Interface edits in a nanobody designed against a Corynebacterium DUF6457 protein

The target was a DUF6457 domain-containing protein from Corynebacterium, possibly represented here by a single domain.

Target sequence: MNARKDENLASAHTWLTTAATSLDLEPSLVNDLMRDILDLTRDVAHGPSRPAAPVTAFLLGLAVGRETSDAEETVALTKSQVHALQAMLKEMS

Starting nanobody, numbered sequentially like the target: QVQLVETGGGLVQAGGSLRLSCAASGSTDILVFMGWFRQAPGKEREFVATILDYGDRTYYADSVKGRFTISRDNGKNMVYLQMHSLKPEDTAIYYCAASRPASPRDAERVTYWGQGTQVTVSS

Computed backbone of the complex, before any changes:
Amino acid sequence: MNARKDENLASAHTWLTTAATSLDLEPSLVNDLMRDILDLTRDVAHGPSRPAAPVTAFLLGLAVGRETSDAEETVALTKSQVHALQAMLKEMS
Amino acid sequence: QVQLVETGGGLVQAGGSLRLSCAASGSTDILVFMGWFRQAPGKEREFVATILDYGDRTYYADSVKGRFTISRDNGKNMVYLQMHSLKPEDTAIYYCAASRPASPRDAERVTYWGQGTQVTVSS
Repeated sequence: MNARKDENLASAHTWLTTAATSLDLEPSLVNDLMRDILDLTRDVAHGPSRPAAPVTAFLLGLAVGRETSDAEETVALTKSQVHALQAMLKEMS
Repeated sequence: QVQLVETGGGLVQAGGSLRLSCAASGSTDILVFMGWFRQAPGKEREFVATILDYGDRTYYADSVKGRFTISRDNGKNMVYLQMHSLKPEDTAIYYCAASRPASPRDAERVTYWGQGTQVTVSS
């Protein structure tokens, strides 16, 4: 099933690049953040609940977006927030 | 719960150097920023420098750029403020600060404060 997982990630990357461009965001954000966001949403789904996972990602995007419009800073802040939220999930278990 | 303890303050002549240290303990993995604020007599607490827990991205107040350097160890348990070319106007209580918000250049968004360490720069 690793090949199917790899195909799904490549397909997701293609869609996300299209979406980023449509939203007037740098497509490089997808390469830089996709793994981090996938890991976070997986941890949320296995912790608090599956419905919380996509909403957590949305809230994180809002929080970072209000602080900066610079792509490099967006990547740095997002990675920091992902790490912090993952730490919070560990403390809750 | 996070506890912050500052060390390294003292009296120094203008043009001199000091290095402040901040030791963090407790649930430090939930922190996004660690950094320094300062409060001079009769003034409000002001932003000095902050560093992200992920990567080497640092932020400085304009008044200290080129003179102060913030750094941390890899474990996020220690943050340092190396101060060079100190001026009498740098005289203040320096507070270690830690926060979960994305960009806490505002004291009202800081979650945890240290007790502060006095830095006095004589002319």

All structures and binding outcomes below came from prediction, and none was measured.

Trial 1 applied D29G/V32S/D53T/S103A to the starting nanobody, which had no reliable placement on the target and thus no assignable contacts. Predicted affinity was greatly improved, and this design became the reference. S32 formed a backbone hydrogen bond with target S80, and A103 packed against target E67. G29 grazed target H83, A84 and A87, and T53 grazed S80. Removing two aspartates may have suited a glutamate-rich helical surface, and the smaller residue at 32 may have allowed a closer approach, but the effects were not separated.

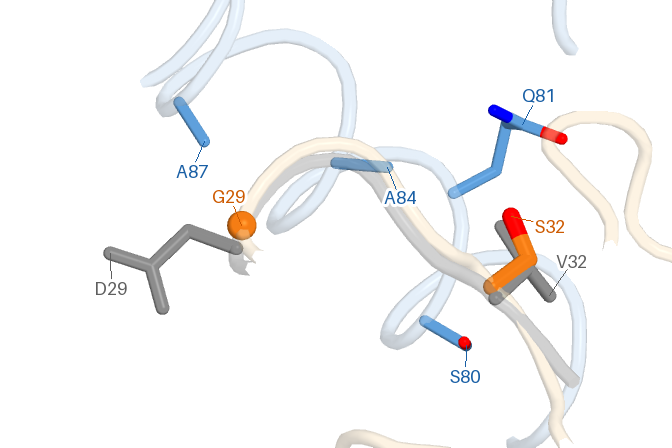
V32S and D29G beside target S80, Q81, A84 and A87, with old side chains in gray, new ones in orange and target residues in blue. Throughout, dashed lines are the polar contacts of just the one model drawn; some don't hold up in repeat predictions, and the text doesn't count them.

Trial 2 introduced L31A/R109K. L31 had only brushed target A84, while R109 had formed a salt bridge with target E67 but lay near the like-charged R66. The pair was predicted to make the binder more potent at binding the target, and it was carried forward. A31 still brushed A84, and K109 touched E67 only lightly. Relief of repulsion from R66 may have outweighed the missing salt bridge, although L31A could also have contributed.

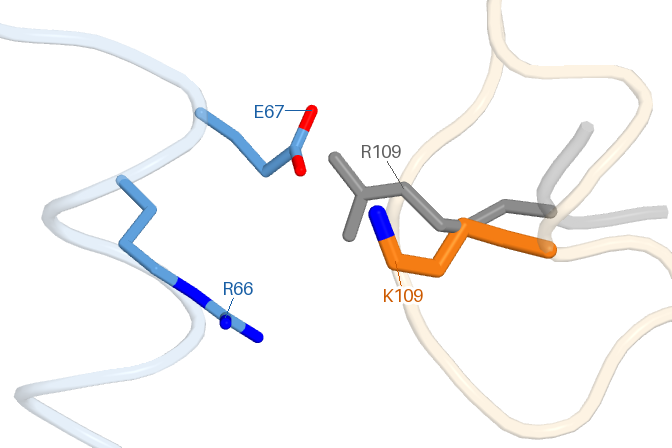
R109K with target R66 and E67.

Trial 3 tested A31F/A103H, replacing one alanine that grazed target A84 and another that packed against target E67. The modelled binder now bound much less readily, and the reference was retained. F31 added no contact. H103 packed against and hydrogen-bonded to E67, which also gained packing from binder P104 and a salt bridge from binder R105. These added contacts did not explain the decline.

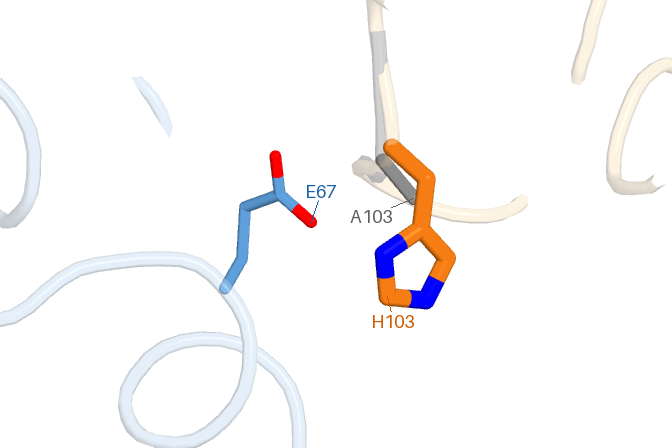
A103H with target E67.

Trial 4 made R100I/E108S in CDR3. R100 had formed a backbone hydrogen bond with target Q81, and E108 had no persistent target contact. The computed binding call was a gain, and this design became the reference. I100 kept the hydrogen bond and added packing against target M88, whose nonpolar side chain probably suited isoleucine better than arginine. S108 made no lasting contact, though an indirect benefit from removing the negative charge could not be excluded.

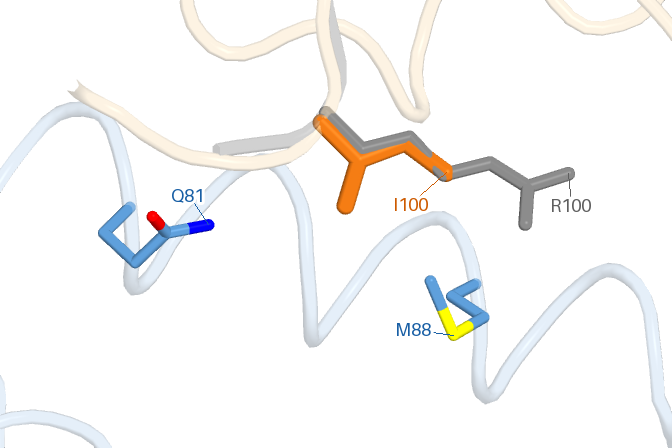
R100I with target Q81 and M88.

Trial 5 combined G29L/S32M/Y54L/P104L. G29 had skimmed target H83, A84 and A87, and S32 had packed on S80 alongside its backbone hydrogen bond. Y54 had rested on K79, S80 and H83, and P104 on L77. For predicted binding, the combination was very harmful and was dropped. The binder shifted: L29 and M32 made no lasting contact, L54 kept only H83, and L104 kept L77 while adding a backbone hydrogen bond to E67. Binder F33 gained packing on L77 and S80, but binder I30 traded A87 and M88 for H83, and binder S27 lost its bond to E91. Added bulk at 29 and 32 may have displaced CDR1.

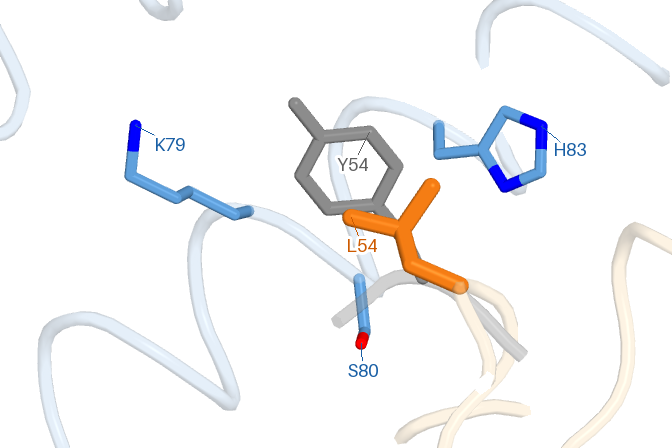
Y54L with target K79, S80 and H83.

Trial 6 tested S32V/A102S. S32 had engaged target S80, while A102 had packed against target L77 and Q81 and made a backbone hydrogen bond to Q81. Predicted affinity was severely compromised, leaving the reference unchanged. No reliable binding arrangement emerged. The branched valine may have crowded S80, or the new hydroxyl at 102 may have been poorly accommodated beside L77.

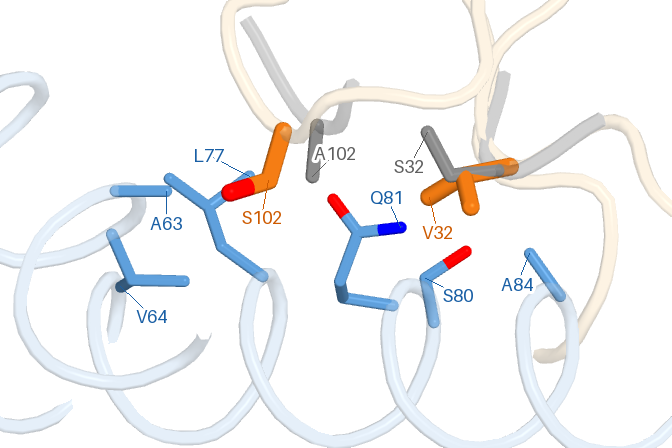
S32V and A102S near target L77, S80, Q81 and A84.

Trial 7 introduced S27V/I30T/S32F/L52A. S27 had hydrogen-bonded to target E91, I30 had packed on A87 and M88, S32 had engaged S80, and L52 had covered A76, L77 and S80. The model suggested a far less potent binder, and the edits were discarded. The variant could not be placed with confidence. It lacked a hydrogen-bonding hydroxyl, had two smaller packing residues and carried a large ring at 32, any of which could have mattered.

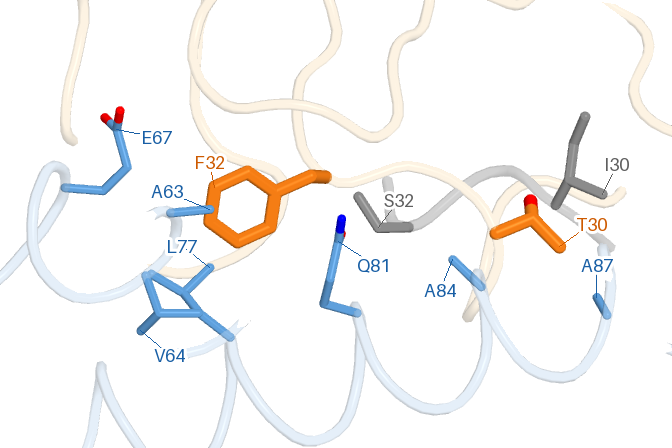
S32F and I30T near target L77, Q81, A84 and A87.

Trial 8 made R57L/I100P/A102V/P104L. R57 had lain against target E73, I100 and A102 had made backbone hydrogen bonds to Q81, and the side chains at 100, 102 and 104 had packed on M88 or L77. With these edits the binder was predicted to bind much less readily, so the reference stood. Its position on the target was unresolved. Moving a proline and enlarging residue 102 may have distorted CDR3, and R57L removed a positive charge near E73.

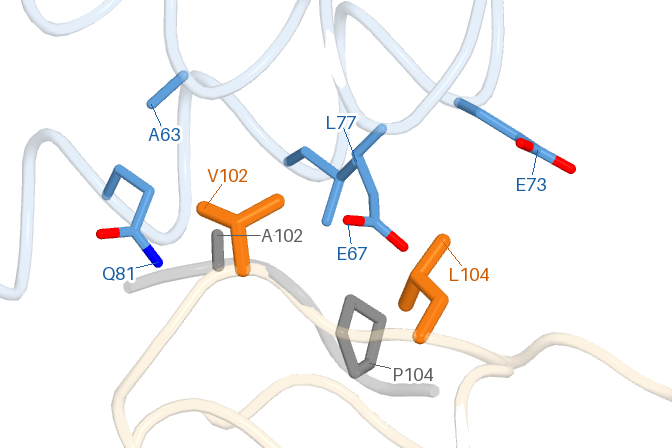
A102V and P104L near target E67, E73, L77 and Q81.

Trial 9 tested T53S/Y54D. T53 had grazed target S80, whereas Y54 had spanned K79, S80 and H83. The computed call was a large loss, and the pair was not kept. No dependable complex was modelled. Aspartate might have paired with K79, but it probably could not replace the broad packing surface of an aromatic ring. The effect of T53S was not isolated.

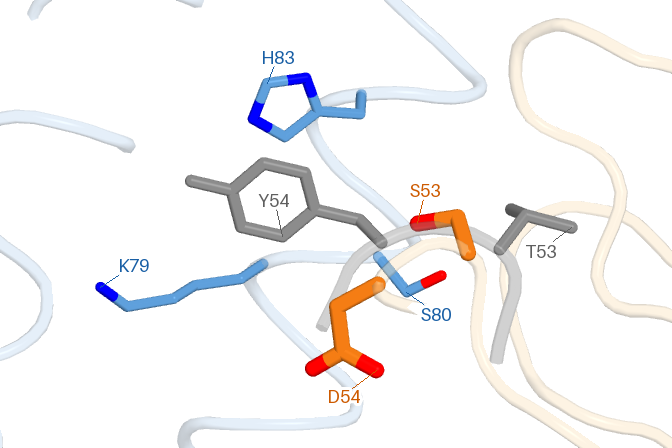
Y54D and T53S near target K79, S80 and H83.

Trial 10 introduced S27R/L52P, removing the serine bonded to target E91 and the leucine packed on A76, L77 and S80. For modelled binding, the pair was strongly harmful and was rejected. The binder had no settled placement, so there was no evidence that R27 paired with E91. Proline at 52 may have both reduced nonpolar packing and strained CDR2.

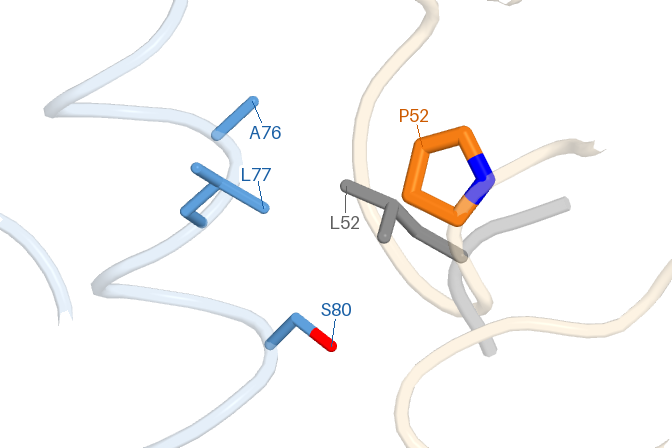
L52P with target A76, L77 and S80.

Trial 11 combined G29I/S32M/Y54K/P101Q. G29 had lightly contacted target H83, A84 and A87, and P101 had grazed Q81. S32 had engaged S80, and Y54 had covered K79, S80 and H83. Expected affinity was heavily compromised, and the reference remained. No credible arrangement was found. Bulk at 29 and 32 again accompanied a decline, and K54 would have put a positive charge near target K79.

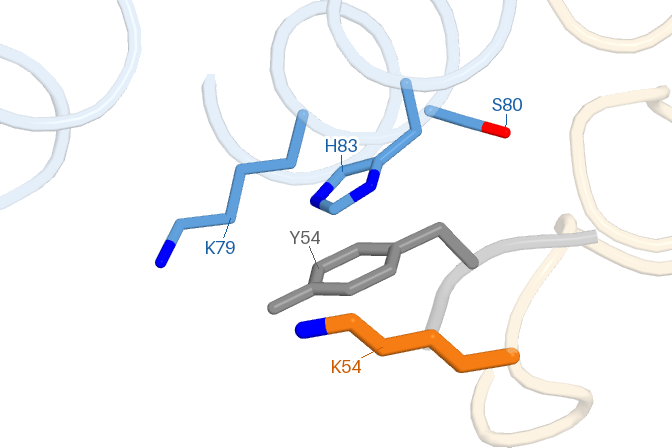
Y54K with target K79, S80 and H83.

Trial 12 made Y59M/P101R. Y59 had packed against and hydrogen-bonded to target E73, and P101 had brushed Q81. The edits were predicted to render the binder much less potent and were not adopted. M59 packed on E73 and L77 without the hydrogen bond, R101 still only brushed Q81, and binder R57 gained contact with A76. Packing was lost between binder S32 and target S80, A102 and L77, and A103 and E67. Losing the tyrosine hydroxyl or the proline's rigidity may have loosened the fit.

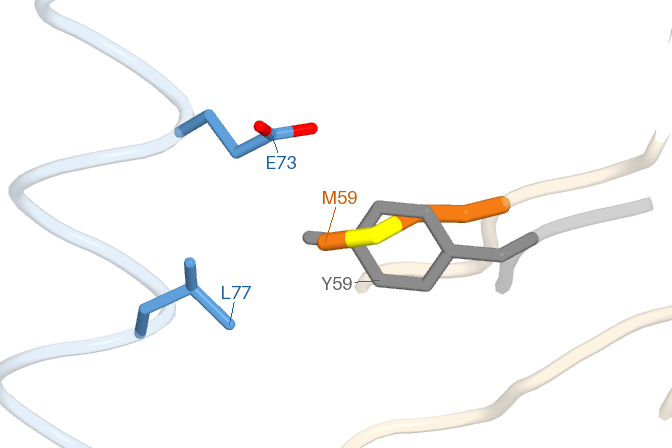
Y59M with target E73 and L77.

Trial 13 tested Y59N/A103R, at residues that had contacted target E73 and E67, respectively. The binder was now expected to bind far less readily, and the reference was kept. The complex could not be modelled reliably. Asparagine may have been too short to reach E73. Arginine, though complementary in charge to E67, may have been too large for position 103, as histidine may have been in trial 3.

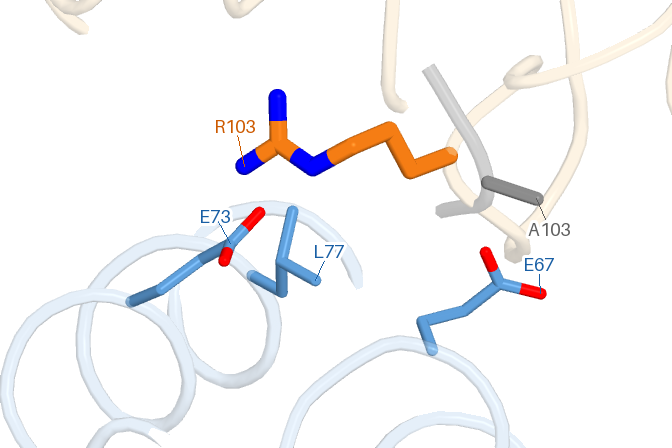
A103R near target E67, E73 and L77.

Trial 14 introduced T53A/R57K. T53 had made slight contact with target S80, and R57 had packed against E73. The predicted binding call was a large loss, and neither edit was retained. A53 had no lasting contact, and K57 formed a salt bridge with target D70 instead of packing on E73. Binder S32 lost its packing on S80, and binder L52 lost L77 and S80. The new ion pair apparently did not offset the looser central packing.

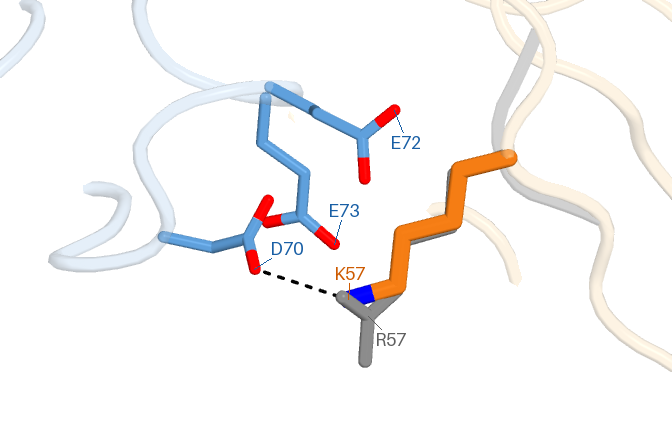
R57K with target D70, E72 and E73.

Trial 15 tested S27N/R105N. S27 had hydrogen-bonded to target E91, and R105 had formed a salt bridge with E73. For computed binding, the edits were very harmful and were set aside. N27 only grazed A87, N105 made no steady contact, and the binder moved. Binder I30 exchanged A87 and M88 for A84, S32 lost its bond to S80 and met L77, and L52 reached E72. The two polar contacts, at opposite ends of the site, may have held the binder in register.

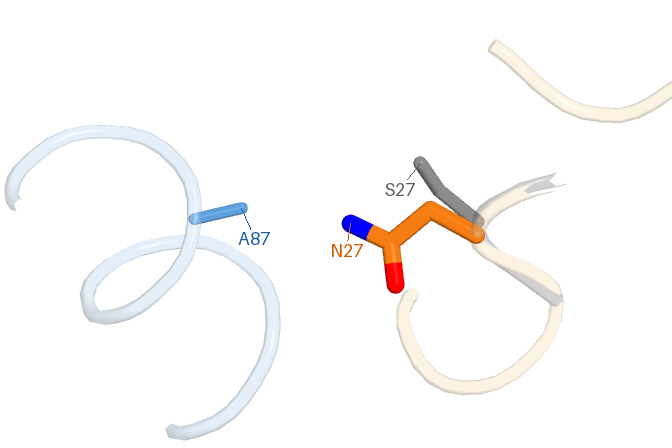
S27N with target A87.

Trial 16 made Y59S/I100Q. Y59 had packed on and bonded to target E73, and I100 had packed on M88 while making a backbone hydrogen bond to Q81. Predicted affinity was sharply compromised, and the reference stood. No trustworthy placement was obtained. Serine probably lacked tyrosine's reach, and polar glutamine may have been a poorer partner for M88.

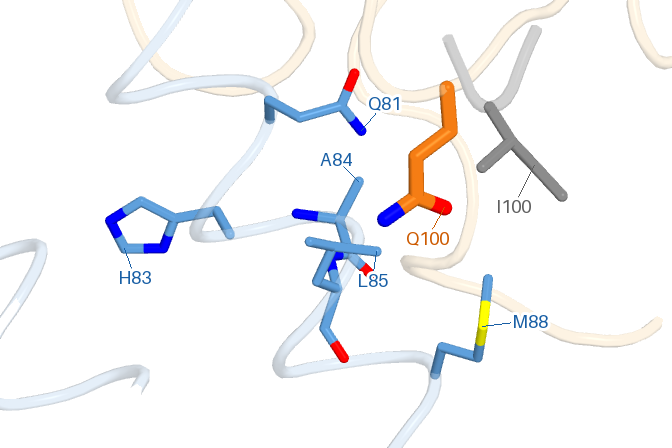
I100Q near target Q81, A84, L85 and M88.

The best design was that of trial 4, carrying D29G/L31A/V32S/D53T/R100I/S103A/E108S/R109K. It was predicted to bind far better than the start, with a confidently modelled interface in which K109 formed a salt bridge with target E67.

Final sequence: QVQLVETGGGLVQAGGSLRLSCAASGSTGIASFMGWFRQAPGKEREFVATILTYGDRTYYADSVKGRFTISRDNGKNMVYLQMHSLKPEDTAIYYCAASIPAAPRDASKVTYWGQGTQVTVSS

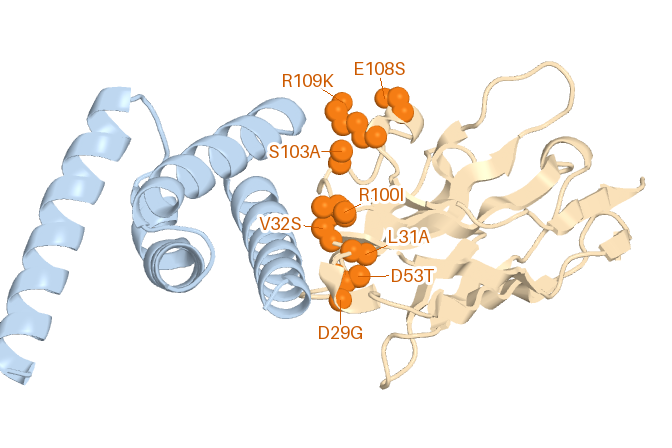
The final complex, with the target in pale blue, the binder in pale orange and side chains differing from the start as orange spheres.

Overall, the predictions favored nonpolar and aromatic packing along the target's helical face: binder L52 on A76, L77 and S80, Y54 on K79, S80 and H83, I30 on A87 and M88, I100 on M88, and P104 on L77. They favored small residues at binder positions 29, 31, 32, 102 and 103, with S32 and A102 joining I100 in backbone hydrogen bonds to target S80 or Q81. The flanking glutamates suited hydrogen-bond donors and positive charges: S27 for E91, Y59, R57 and R105 for E73, and K109 for E67, although binder D106 remained near that like charge. Because edits always came in groups, each positional preference was an inference. The predictions argued against enlarging the small residues, replacing either tyrosine, disturbing the CDR3 prolines, or trading central packing for a peripheral salt bridge.